The target, a tetratricopeptide repeat-containing protein from Actinomycetes: MTETPEGPELRYDPHTLRETTTADAAPHVTRLQGEIRGADDETGELLARGDLVDLLRVTGALDEALDEANAAVDRAEIAGTAAQQHLARLRLARVQQWRGAFVESNPVYTELLAAASQFGPVVDAFTHQHAGENDFDQEHWDDAREHFARALAIRERLELDEAESSRTALRAVERRPREGS

The starting binder, an antibody Fv: VH: DVQLQESGPSLVKPSQTLSLTCSVTGDFMHLLKYSWIRKFPGNRLEYMGYVGKLGFSKYNPSLKSRISITRDTSKNQYYLDLNSVTTEDTATYYCANRGLAYWGQGTLVTVSA VL: DIVLTQSPATLSVTPGNSVSLSCRASQSVGNKLHWYQQKSHESPRLLIKAATNLISGIPSRFSGSGSGTDFTLSINSVETEDFGMYFCQQSKSEPRTFGGGTKLEIK

The site ran from the target's N-terminal loop, around E6 to L10, across a helical surface to an acidic stretch at E156 to E164. In the starting model, VH CDR-H2 lay against the N-terminal loop and the helix bearing target D51, D54 and L55. CDR-H1 covered a hydrophobic patch formed by target A83, L87, V122, V123 and F126, while CDR-H3 and VL met the acidic stretch. Residues are numbered sequentially along each chain, rather than by an antibody scheme. Every structure and binding outcome here was computed, with nothing measured at the bench.

The first variant, VH K58->T, made no real difference to predicted binding. The lysine, in CDR-H2, had formed a salt bridge with target E9, whereas the shorter, neutral threonine only grazed G7 and E9. That ion pair was apparently worth little, as is often true of charges that water can solvate equally well. The starting design remained the baseline.

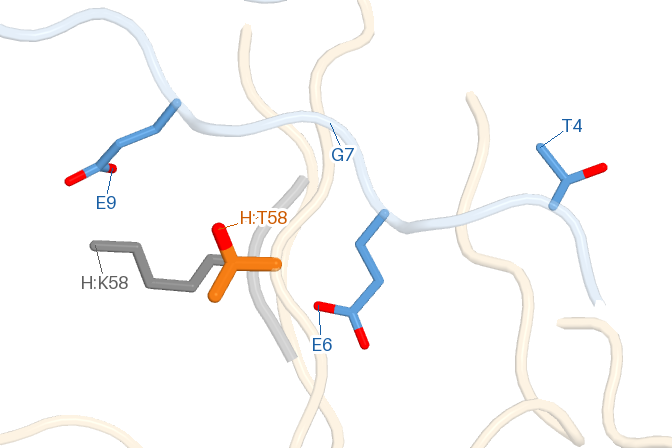
VH K58->T near target E6, G7 and E9, with the old side chain in gray, the new one in orange and target residues in blue, as in all the close-ups. In every panel, a dashed line is a polar contact in that particular model; the text goes by what most predictions agree on, which may be fewer bonds.

For VH Y102->F, the prediction was reduced binding. This CDR-H3 tyrosine had hydrogen-bonded to the backbone of target L158. Phenylalanine kept the ring but lacked the hydroxyl, and it made only glancing contact with L158 and L160. The hydroxyl therefore seemed to hold the ring against the target loop, and tyrosine stayed.

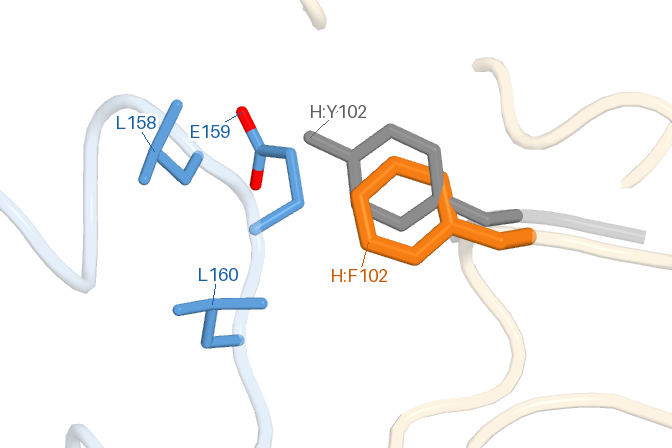
VH Y102->F beside target L158, E159 and L160.

Adding VL I55->Y to the binder was expected to make binding much weaker. Both side chains packed against target E159 from CDR-L2, so the local contact looked unchanged. However, the variant lost the salt bridge from VL K49 to E159 and the hydrogen bond from VH Y102 to L158. The larger ring probably disturbed the way its neighbours held this loop, and the mutation was dropped.

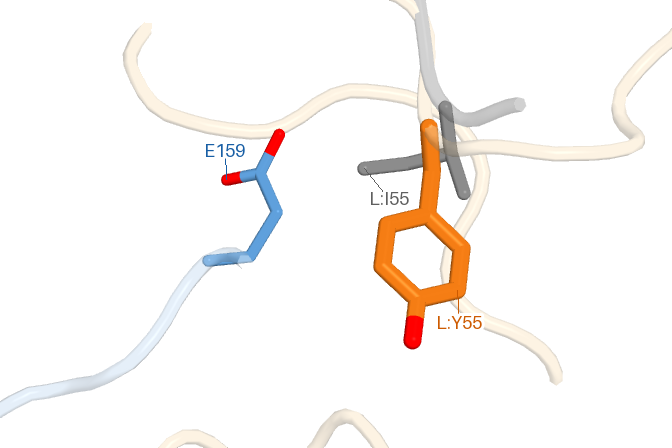
VL I55->Y at target E159, with the old binder laid onto the new pose.

Modelled binding after VH L54->R was much weaker. The CDR-H2 leucine had packed against target D51, D54 and L55, with a backbone hydrogen bond to R31. Arginine formed salt bridges with target E35 and D51 and a hydrogen bond to the E6 backbone, but it also came close to the like-charged R31, and the binder adopted a different pose. Despite the nearby aspartates, the original seat seemed better suited to a nonpolar side chain.

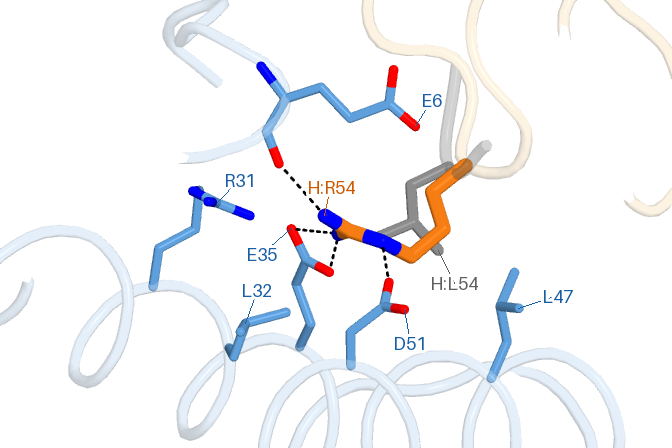
VH L54->R with target E6, R31, E35, L47 and D51, the old binder laid onto the new pose.

When VH L54->S was introduced into the baseline, predicted binding declined sharply. No reliable pose emerged, so there were no new contacts to read. Serine is small and polar, and presumably could not replace the leucine's packing against the target helix.

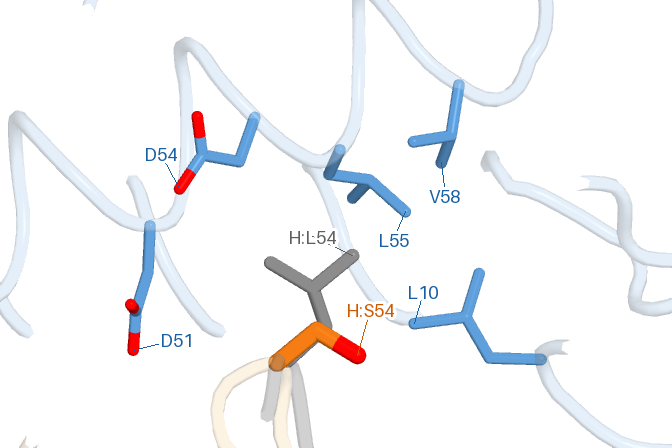
VH L54->S laid onto the earlier design's pose, among target L10, D51, D54, L55 and V58.

It seemed that VH L54->W left the computed affinity lower. Tryptophan kept the leucine's partners, reached target L10 and V58 as well, and added hydrogen bonds involving H28 and the D51 backbone. Meanwhile VH F56 lost its packing on target L10, and VH L31 lost target V122. Tryptophan fared less badly than arginine or serine, which suggested that the position needed hydrophobic bulk, but only about a leucine's worth. Leucine was retained.

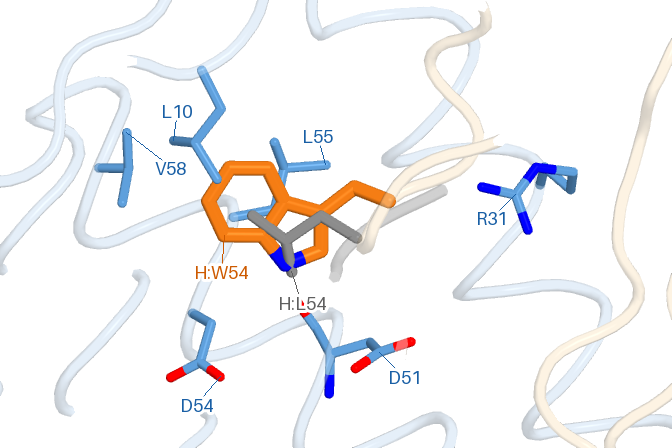
VH L54->W among target L10, R31, D51, D54, L55 and V58.

VH F56->Y made predicted binding stronger. The CDR-H2 phenylalanine had packed against target L10, A23 and H28, whereas tyrosine lay along E6, P8 and E9. With that shift, VH L54 picked up target P8 and L10, and VH G55 formed a backbone-to-backbone hydrogen bond with target G7. The hydroxyl had no evident hydrogen-bond partner, so the gain more likely came from a closer fit between CDR-H2 and the N-terminal loop. This variant became the baseline.

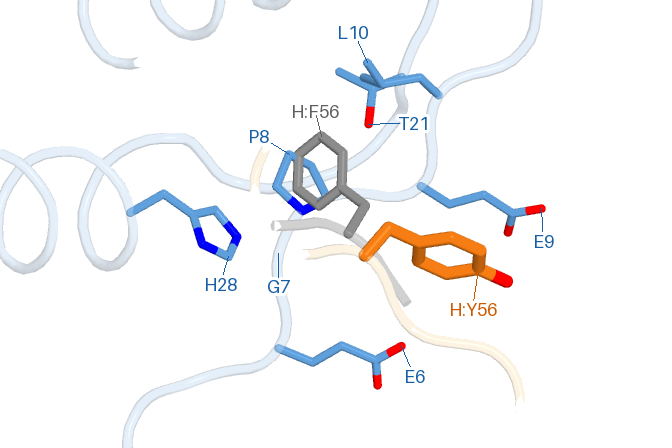
VH F56->Y with target E6, G7, P8, E9, L10 and H28.

For VH G55->N, the computed verdict was enhanced binding. Asparagine kept the glycine's backbone hydrogen bond to target G7 and added no contact of its own, while VH L54 lost its contacts with target R31 and D54. The contacts did not explain the gain. Asparagine tolerates many of the turn conformations that glycine adopts while being less flexible, so it may have steadied the loop. It was carried forward alongside VH Y56.

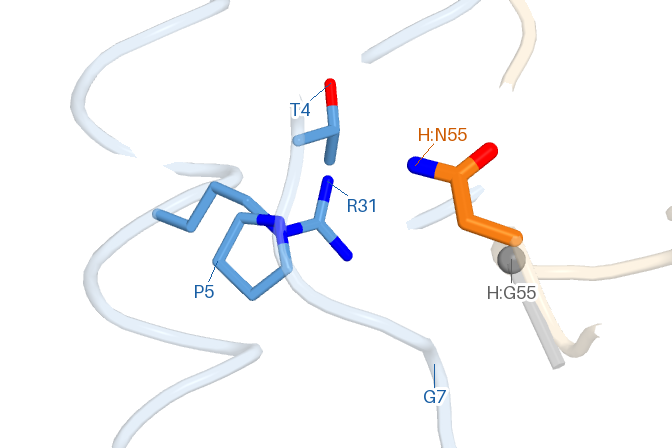
VH G55->N near target T4, P5, G7 and R31.

Putting VH L31->D into that baseline was expected to weaken binding. The CDR-H1 leucine had rested on target V122 and F126. Aspartate still touched F126 but lost V122 and sat close to target D54. A carboxylate on a hydrophobic patch, next to another negative charge, was probably a poor match, and it was not kept.

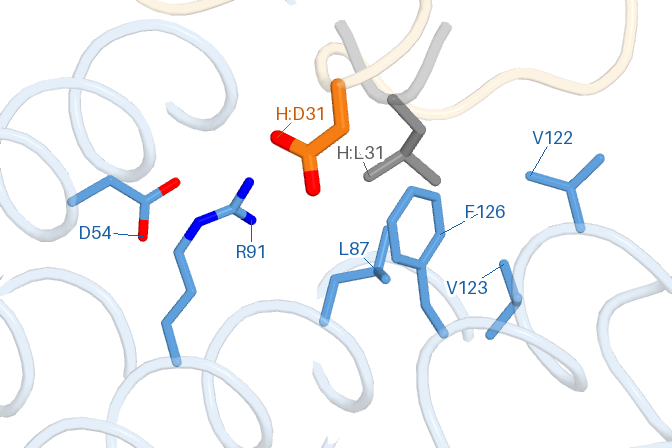
VH L31->D with target D54, L87, V122 and F126.

Predicted binding after VL K49->D was far weaker. In the baseline, this framework lysine packed against target E159, formed a salt bridge with it and hydrogen-bonded to the E156 backbone. Aspartate gave up all of that and placed a negative charge beside E159. Exchanging attraction for repulsion was the likely cause, so the lysine stayed.

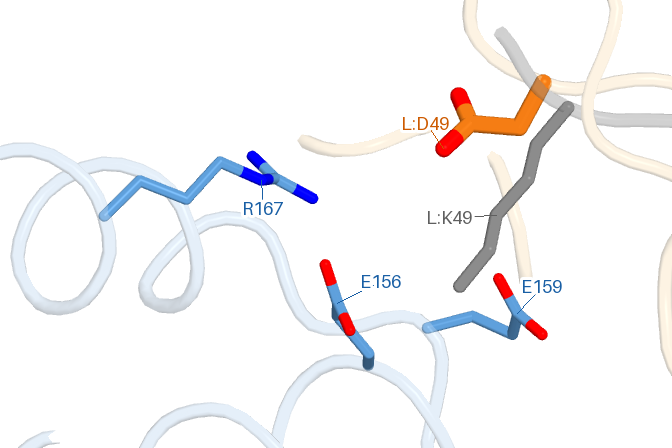
VL K49->D with target E156, E159 and R167.

When VH L32->Y was introduced, modelled binding fell steeply. Tyrosine packed on target L160 from CDR-H1, just as leucine had. In CDR-H3, though, VH A101 lost its packing on target E159 and VH Y102 lost its packing on L158. As with VL I55->Y, a larger ring appeared to keep its own contact at its neighbours' expense. The baseline was unchanged.

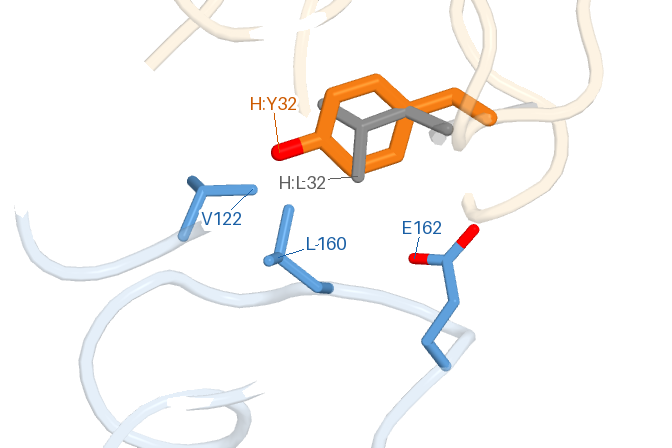
VH L32->Y near target V122, L160 and E162.

VH H30->F appeared to leave the predicted affinity lower. The CDR-H1 histidine had packed on target L47, but phenylalanine went to L87, on the patch already occupied by VH F28. That neighbour lost target V123, and the salt bridges from VH K33 to target D161 and from VL K32 to target E164 also disappeared. The more hydrophobic ring may have pulled the binder out of register, and histidine was kept.

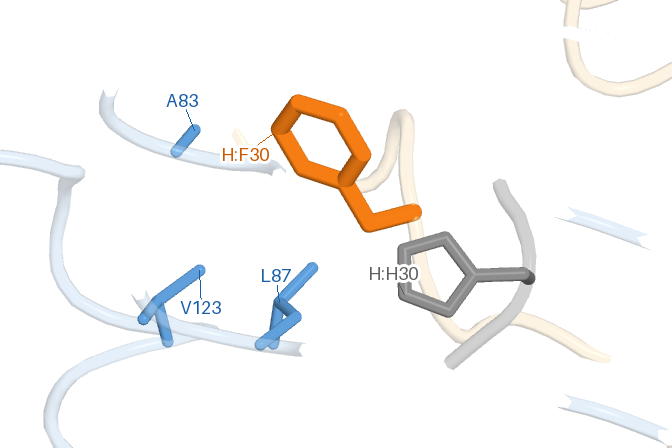
VH H30->F with target A83, L87 and V123, the old binder laid onto the new pose.

VH L31->I made computed binding weaker. Isoleucine retained the leucine's contacts with target V122 and F126 and added L87, although the salt bridge from VH K33 to target D161 was lost. The local contacts offered no clear reason for the decline. Taken with the aspartate result, it suggested that leucine's shape mattered as well as its hydrophobicity, perhaps because branching next to the backbone altered the loop. Leucine again stayed.

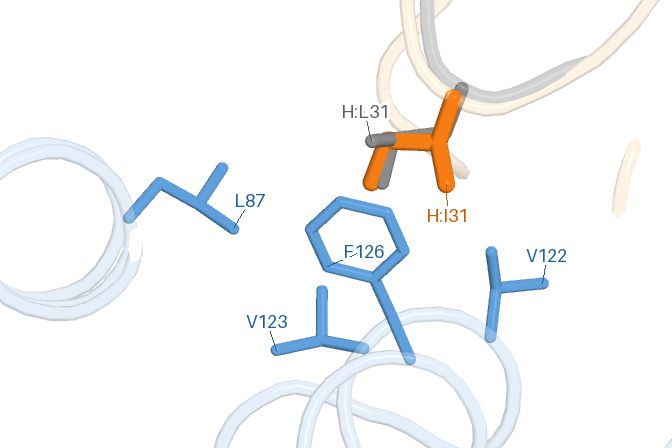
VH L31->I against target L87, V122, V123 and F126.

For VH G99->S, the prediction was improved binding. The CDR-H3 glycine had only brushed target D161, whereas serine hydrogen-bonded to the backbone of E159. A small polar residue seemed able to add a bond to this loop without crowding it, and that apparently outweighed minor packing losses at target V122 and E6. The mutation was carried forward.

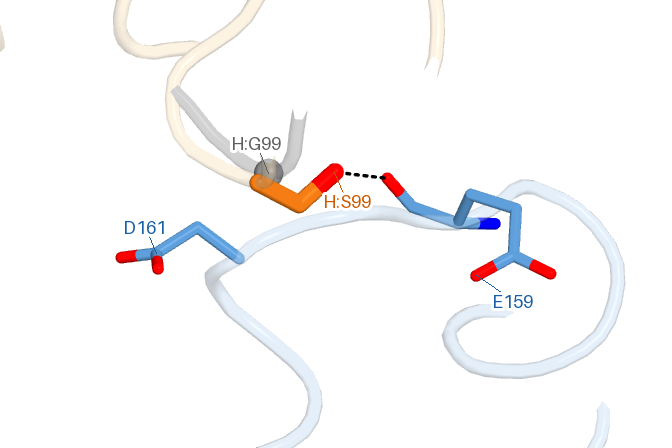
VH G99->S beside target E159 and D161.

The best design overall was thus VH G55->N/F56->Y/G99->S, with VL unchanged. It was predicted to bind far better than the starting design, and its interface was modelled with confidence.

The final sequences: VH: DVQLQESGPSLVKPSQTLSLTCSVTGDFMHLLKYSWIRKFPGNRLEYMGYVGKLNYSKYNPSLKSRISITRDTSKNQYYLDLNSVTTEDTATYYCANRSLAYWGQGTLVTVSA VL: DIVLTQSPATLSVTPGNSVSLSCRASQSVGNKLHWYQQKSHESPRLLIKAATNLISGIPSRFSGSGSGTDFTLSINSVETEDFGMYFCQQSKSEPRTFGGGTKLEIK

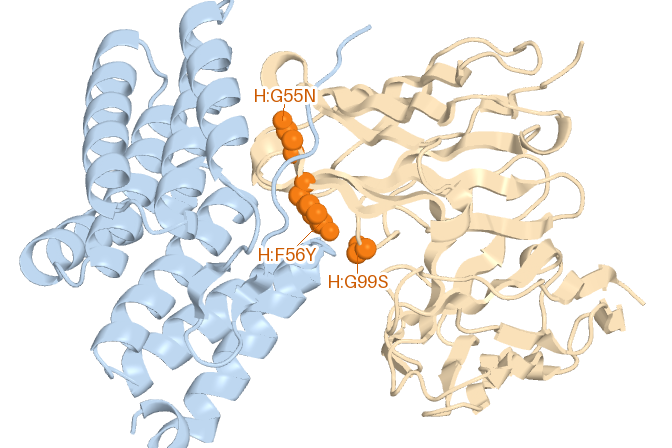
The whole final complex, with the target in pale blue, the binder in pale orange and the side chains that differ from the start as orange spheres.

For this target, the predictions favored a close fit in three places. At the N-terminal loop and adjoining helix, they favored a medium-sized hydrophobe at VH L54, followed by VH N55 pairing with the target G7 backbone and VH Y56 lying along P8 and E9. The charge at VH K58 appeared dispensable. On the helical surface, they preferred the original VH H30 and L31, next to VH F28, which covered target A83, L87 and V123 but was never varied.

At the acidic loop, they favored a positive charge at VL K49 for target E159, hydroxyl-bearing residues at VH S99 and Y102 for the exposed backbone, and aliphatic side chains at VH L32 and VL I55. VH K33 and VL R96, also never varied, supplied salt bridges to target D161. The predictions argued against negative charge near target D54 or E159, against small polar or positively charged replacements for VH L54, and against aromatic rings in place of VH L32, VH L54 or VL I55, even where the ring kept the old contacts or added more.